The target is ribonuclease G from Pasteurellaceae, possibly a single domain of it.

Target sequence: MLCDECPTCHGRGRVKTVETVCYEIMREIIRVYHLFSSEQFVVYASPAVSEYLINEESHGLLPEVEMFIGKRVKVKTEQFYNQEQFDVVVM

Starting nanobody (both chains are numbered sequentially, without an antibody scheme): QVQLQESGGGLVQTGGSLRLSCKASGRTSSIGSSAWSRQAPGKQREFVASIGFLDDKTYYSGSVKGRFTVSRDNAKETVYLQMNDLKPEDSAVYYCAADDSARGSRDLDWYEYWGRGTQVTVSS

Folding the sequences together gives this model.
Amino acid sequence: MLCDECPTCHGRGRVKTVETVCYEIMREIIRVYHLFSSEQFVVYASPAVSEYLINEESHGLLPEVEMFIGKRVKVKTEQFYNQEQFDVVVM
Amino acid sequence: QVQLQESGGGLVQTGGSLRLSCKASGRTSSIGSSAWSRQAPGKQREFVASIGFLDDKTYYSGSVKGRFTVSRDNAKETVYLQMNDLKPEDSAVYYCAADDSARGSRDLDWYEYWGRGTQVTVSS
């Protein structure tokens, strides 16, 4: 896991990389899958994380998770989320 | 909450071209993906093309790949379908669809919002 320096955090620490946040999202989807019966999963994430998630040709992570859970996952961009914020919602 | 209106359909001869437009109105800022489908009389509705708004990734059905191009103009809140080298089998009512998800799908059940359709008729 790698963290980027946060230029606006004044040395408070490091922000997680987009890739690290995406792995966290995948882990959360699997966790929620085991806890709830659901027909639809929705991920809310920052623009940078959303873009990384949907780039199937470069990463393949989301398709692999979808194959495992047997359900499709929507990705909704939250303009004002910081890079580390995300939510996984079942419907 | 979101309304979609297709336009640009009509009668065209085999080998001709048409450009369809899908204008969105209402709460359009949340729309993240769009698709085109079509339905000929007596047939099931079928996927034609989709576009994701975050990365502009496009997908096409095999029957239209290489002949049709989906695109968008965010400033005009409009998605287009450029149809070239039209064939009689392309005759159908064409429907625009949209969803809040940043990724599109070939599965038409994915899309929450639908237009009323525009007729395309390709003559021999």

All structures here were predicted, and every ranking was computed from their interfaces, not measured.

Round 1 made the binder mutation D55N in CDR2, where the aspartate had rested against the target's I54. The variant ranked higher and became the current lead. N55 only grazed I54, while in CDR3 the binder's D107 gained a salt bridge to the target's R72. Shedding a negative charge near the target's E51 may have helped.

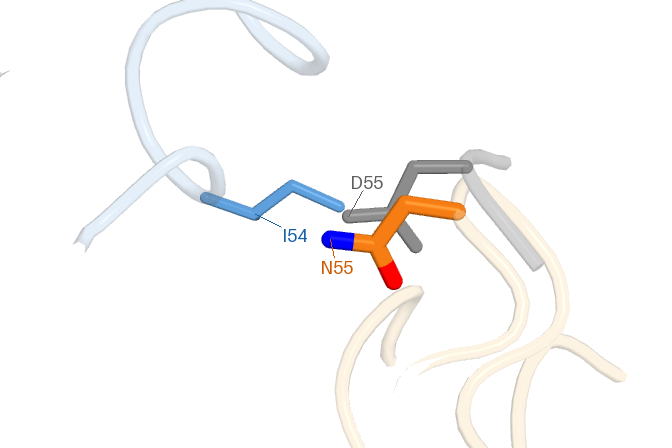
D55N beside the target's I54, with the old side chain in gray, the new one in orange and target residues in blue. Only one of the repeated predictions is pictured each time, with dashes for its possible hydrogen bonds; the discussion ignores those that don't recur across predictions.

Round 2 tried S101D in CDR3. The serine had lain against the target's K74 and hydrogen-bonded to the backbone of V75. This design ranked lower. D101 kept those contacts but formed no salt bridge, and the binder's D107 stopped packing on R72, so the added charge may have gone uncompensated.

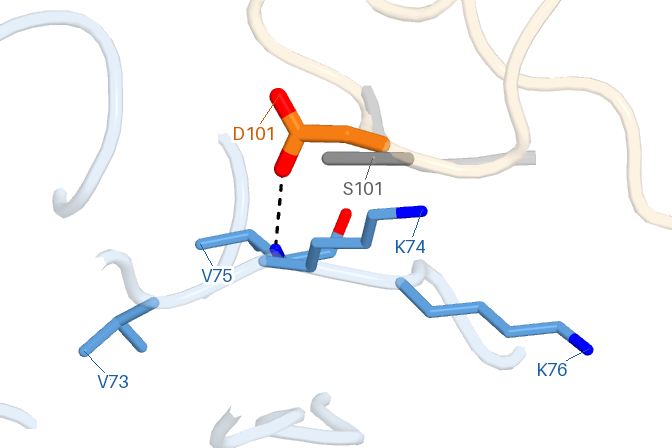
S101D with the target's V73, K74, V75 and K76.

In round 3, G52R placed a long side chain at a CDR2 position with no steady target contact. It ranked higher, and the current lead now carried D55N and G52R. R52 lay against the target's I54 and hydrogen-bonded to its backbone, plausibly improving the hold on that helix. In CDR3, R103 gained contact with the target's V75, and D109 made a backbone hydrogen bond to R72, although D107 no longer packed there.

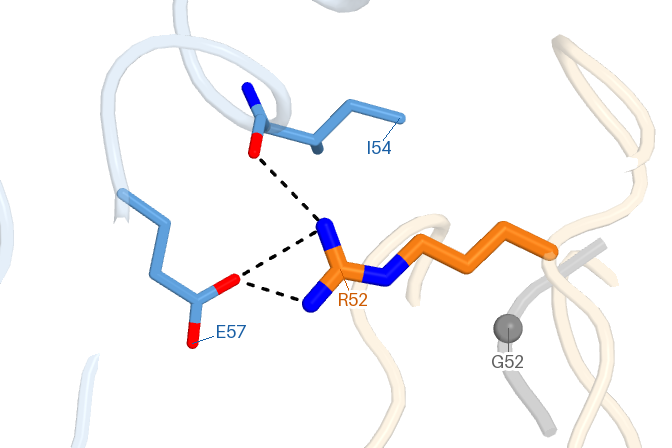
G52R with the target's I54 and E57.

Round 4 introduced L54V at the CDR2 leucine that covered the target's helical S50, E51 and I54. The ranking fell steeply. Valine reached only I54, and the binder's D109 lost its bond to R72. The shorter side chain was probably unable to span the helix surface.

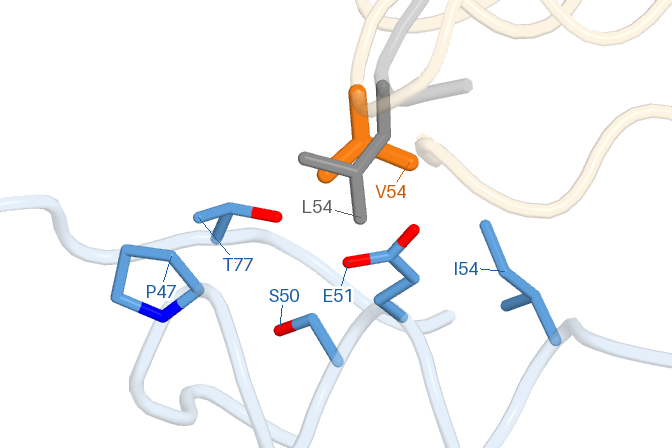
L54V with the target's P47, S50, E51, I54 and T77.

Round 5 tested D109Y, at the CDR3 residue with a backbone hydrogen bond to the target's R72. It ranked far lower. Y109 had no steady contact with the target. Tyrosine offers the same backbone groups, so its bulk or the loss of charge may have shifted the loop.

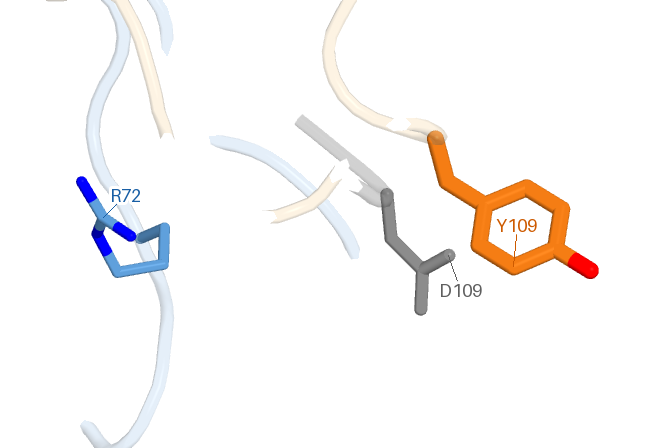
D109Y with the target's R72.

Round 6 applied N55G to the binder's asparagine, which only brushed the target's E51 and I54. The result ranked well below the current lead. Glycine made no steady contact, the binder's L54 lost the target's S50, and D109 lost its bond to R72. A more flexible CDR2 may have held the leucine less well.

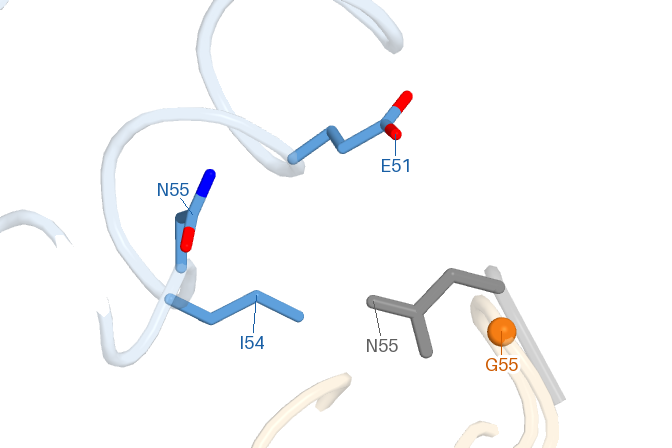
The binder's N55G with the target's E51, I54 and N55.

Round 7 combined N55I, D100S, A102L and R103M. The binder's N55 had grazed the target's E51 and I54, D100 had leaned on K76, and A102 had touched I54 and paired backbones with V75. R103 had contacted I54, L62 and V75, with a salt bridge to E66 and a hydrogen bond to the V73 backbone. The combination ranked far lower. No reliable binding pose emerged. Removing charged partners for the target was a plausible cause, but no single mutation could be blamed.

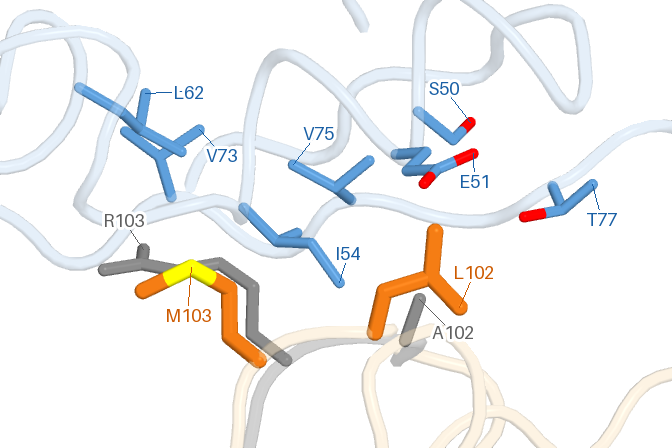
R103M and A102L with the target's S50, E51, I54, L62, V73, V75 and T77.

Round 8 brought together R52H, S101D, L108P and E112D. R52 had packed and hydrogen-bonded at the target's I54, S101 had contacted K74 and the V75 backbone, and the binder's L108 and E112 had no steady contacts. This set ranked higher and became the current lead, with N55 retained.

H52 only skimmed I54, and P108 stayed off the target. D101 kept the serine's contacts and added a salt bridge to the target's R72, which the binder's D99 now also reached, while D112 paired with K74. The backbone hydrogen bonds from the binder's D109 to R72 and W110 to K74 were lost. Better charge matching probably outweighed those losses. S101D alone had ranked lower in round 2, so its value may depend on its surroundings, and the gain belonged to the group.

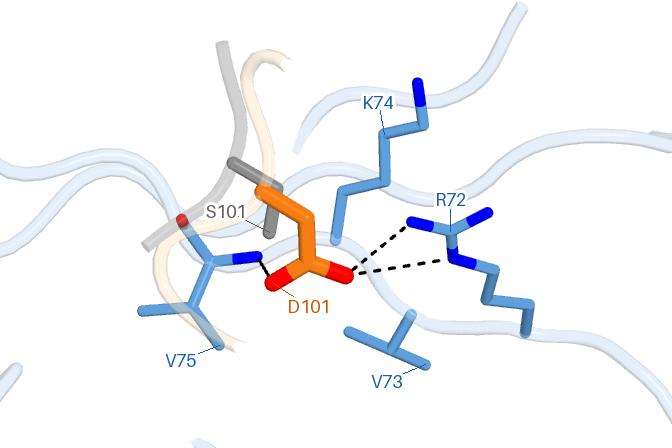
S101D with the target's R72, V73, K74 and V75.

Round 9 made D99Y, D100K, A102E and R103D in CDR3. D99 had formed salt bridges with the target's R72 and K74, D100 with K76, and R103 with E66, while A102 had nestled against I54 and V75. A much lower ranking followed, and the binder could not be placed with confidence. The reversals at 100 and 103 would have set like charges against each other, though their effects were not separated from the rest.

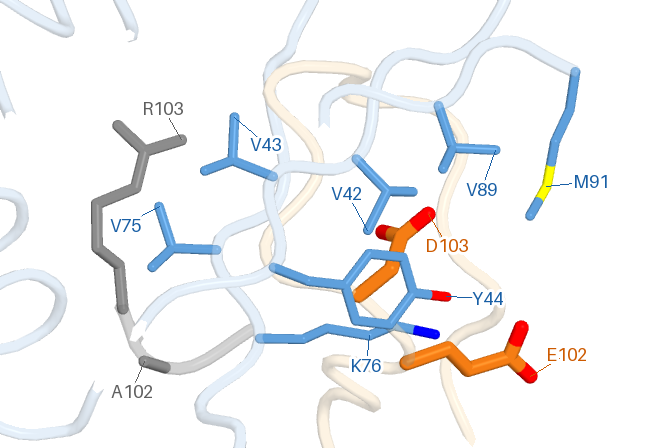
R103D and A102E, laid onto the earlier design's pose, with the target's V42, V43, Y44, V75, K76, V89 and M91.

Round 10 changed a CDR1 serine with no steady target contact, through S33A. The variant ranked lower. Alanine made no steady contact either, leaving the drop unexplained by the interface.

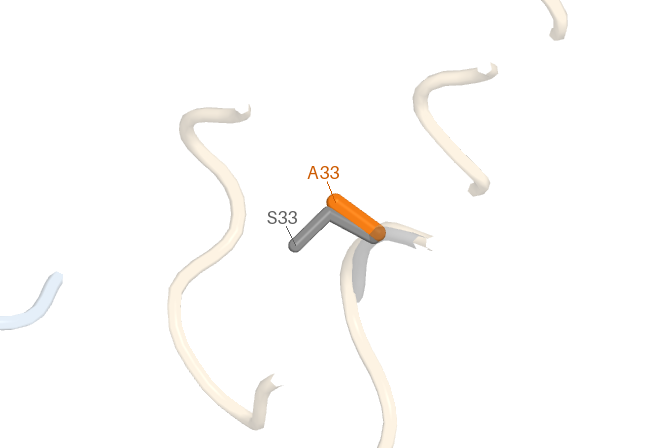
S33A, with no target residue close enough to be drawn.

Round 11 joined S29F and S34M in CDR1 with A102E and R103Y in CDR3. Neither serine had steadily touched the target, whereas A102 had paired with its V75 and R103 had reached I54, L62, E66 and V73. The design ranked far below the current lead and had no dependable pose. A charge beside hydrophobic I54 and V75, or the loss of the arginine, could have been responsible, though the CDR1 mutations could not be ruled out.

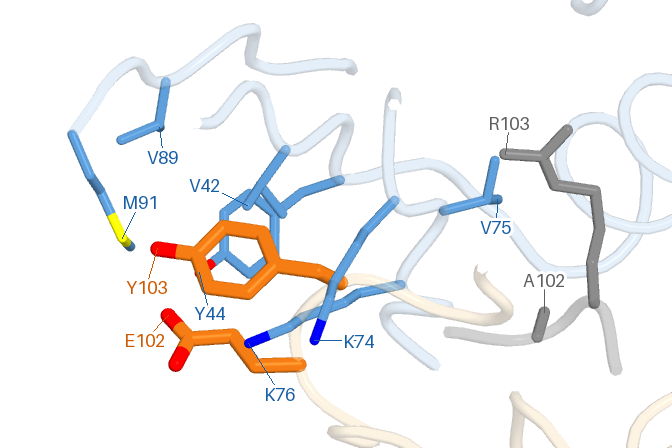
R103Y and A102E, laid onto the earlier design's pose, with the target's V42, Y44, K74, V75, K76, V89 and M91.

In round 12, R103K replaced the arginine that lay on the target's I54 and L62 and bonded to E66 and the V73 backbone. It ranked much lower, with no convincing pose. Positive charge alone apparently did not suffice, perhaps because lysine lacks the broad guanidinium group that can donate hydrogen bonds in several directions.

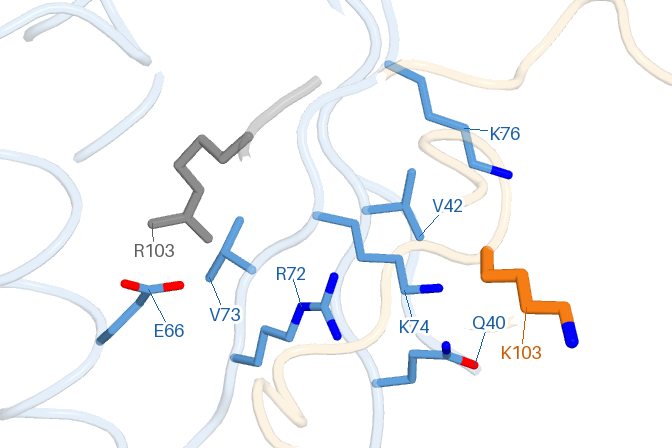
R103K, laid onto the earlier design's pose, with the target's Q40, V42, E66, R72, V73, K74 and K76.

Round 13 tried N55Y at the binder position lightly touching the target's E51 and I54. The ranking dropped sharply, and the prediction settled on no trustworthy pose. Taken with the glycine result, this suggested that the position needed a modest side chain, with a ring too bulky beside the helix.

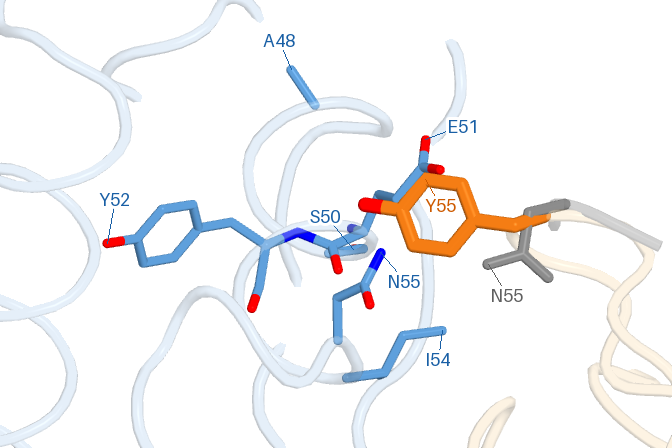
The binder's N55Y, laid onto the earlier design's pose, with the target's A48, S50, E51, Y52, I54 and N55.

Round 14 combined L54N, N55H, D101G and R103N. The binder's L54 had covered the target's P47, S50, E51 and I54, with N55 grazing the same helix. D101 and R103 had formed salt bridges with R72 and E66, respectively. Together the mutations ranked far lower.

N54 touched only E51, H55 hydrogen-bonded to E51, and G101 made just glancing contacts. N103 bonded to the V73 and V75 backbones but did not reach E66, and the binder's D99 lost its salt bridge to R72. The new hydrogen bonds apparently could not make up for the lost hydrophobic cover and charge pairs.

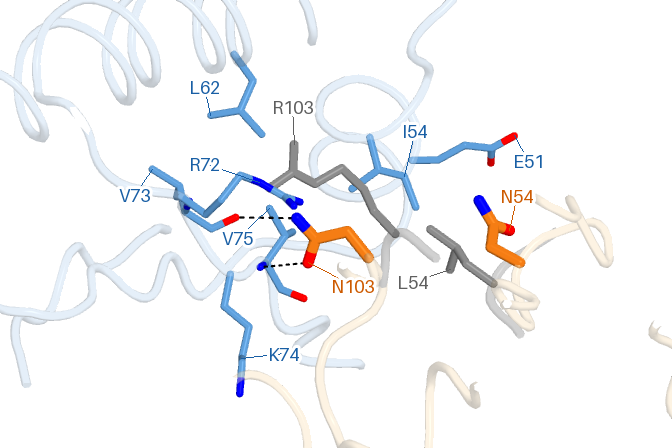
R103N and L54N with the target's E51, I54, L62, R72, V73, K74 and V75.

Round 15 tested R103V, at the arginine spanning the target's I54, L62, E66 and V73. This ranked far lower and yielded no reliable pose. Valine is hydrophobic, but it presumably lacked both the reach and the polar tip this site required.

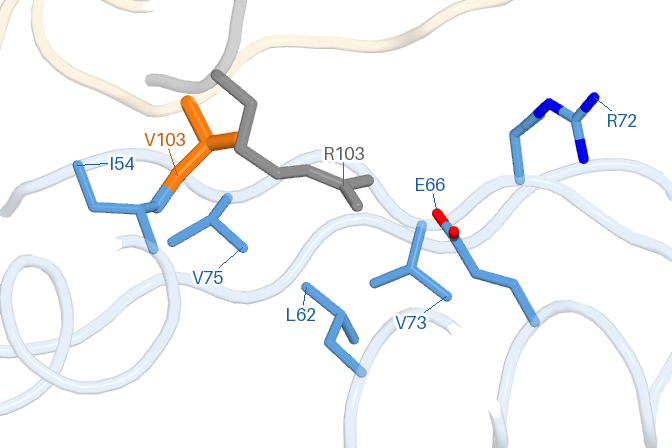
R103V with the target's I54, L62, E66, R72, V73 and V75.

Round 16 made L54Y, exchanging the leucine on the target's P47, S50, E51 and I54 for an aromatic residue. It ranked well beneath the current lead, and its placement was uncertain. Since the smaller valine had also fared poorly, the patch seemed to select for leucine's size and shape.

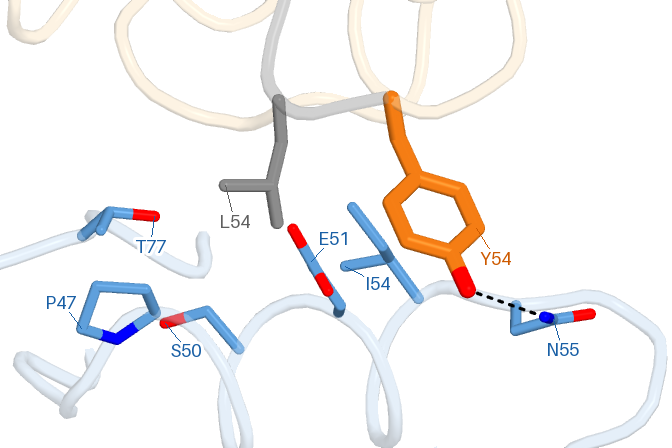
The binder's L54Y with the target's P47, S50, E51, I54, N55 and T77.

In round 17, D99W replaced the aspartate paired with the target's R72 and K74. The design ranked much lower, without a credible pose. A large neutral ring could not supply those salt bridges and may also have crowded CDR3.

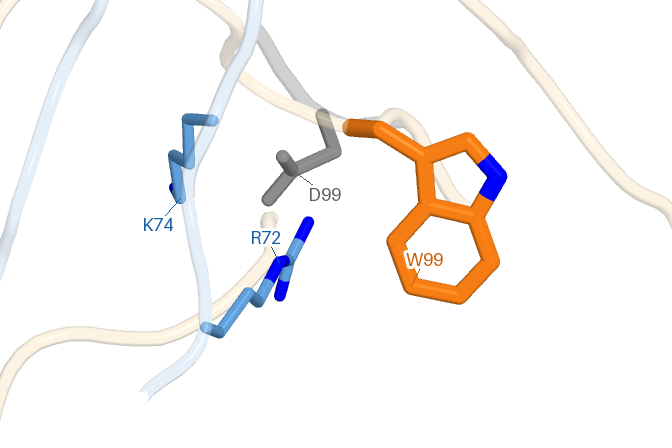
D99W, laid onto the earlier design's pose, with the target's R72 and K74.

Round 18 tried R103M on its own, at the arginine that contacted the target's I54 and L62 and bonded to E66 and V73. It too ranked far lower, and no pose was well supported. Methionine resembles arginine's greasy stem, so this result, alongside lysine and valine, pointed to a need for the guanidinium group.

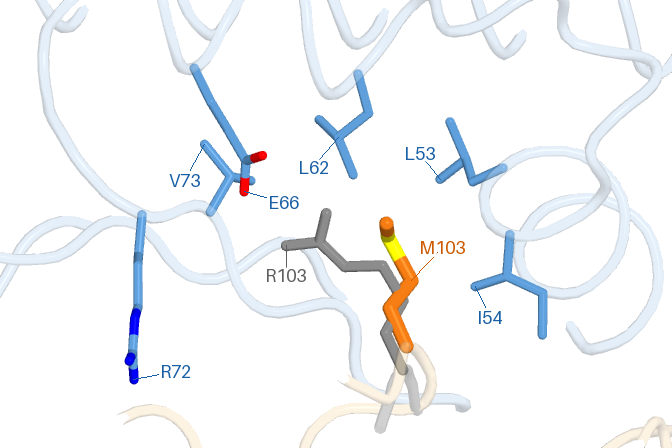
R103M with the target's L53, I54, L62, E66, R72 and V73.

The best design overall came from round 8. It carried G52H, D55N, S101D, L108P and E112D, ranked far higher than the starting nanobody, and had a confidently predicted interface.

Final sequence: QVQLQESGGGLVQTGGSLRLSCKASGRTSSIGSSAWSRQAPGKQREFVASIHFLNDKTYYSGSVKGRFTVSRDNAKETVYLQMNDLKPEDSAVYYCAADDDARGSRDPDWYDYWGRGTQVTVSS

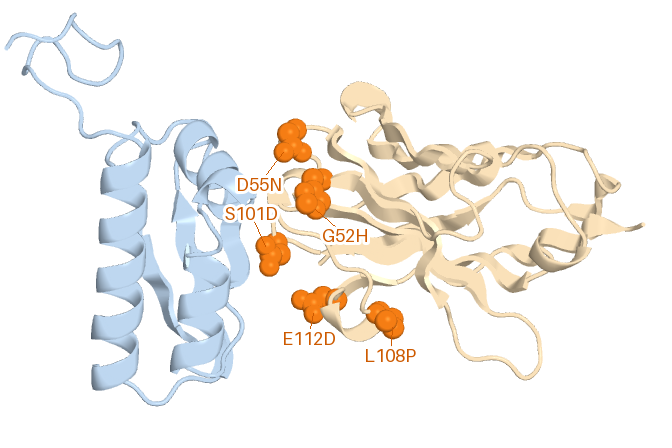
The final complex, with the target in pale blue, the binder in pale orange and the side chains that differ from the start as orange spheres.

The predictions favored a binder that gripped both the target's helical patch and its basic strand. On the helix, that meant leucine at binder position 54, covering the target's P47, S50, E51 and I54, with a modest neutral asparagine beside it at 55. Along the strand, the binder's small A102 paired backbones with the target's V75. Arginine at 103 linked the two regions, lying on the target's I54 and L62 while bonding to E66 and V73.

The target's basic residues were best matched by binder aspartates: D99 for R72 and K74, D100 for K76, D101 for R72, and D112 for K74, with W110 also resting on R72. The support for D101 and D112 came only from a combined change.

The predictions argued against lysine, valine or methionine at binder position 103, valine or tyrosine at 54, glycine or tyrosine at 55, bulky aromatics at 99 or 109, and alanine at 33. Above all, they favored keeping L54, D99 and R103 in place.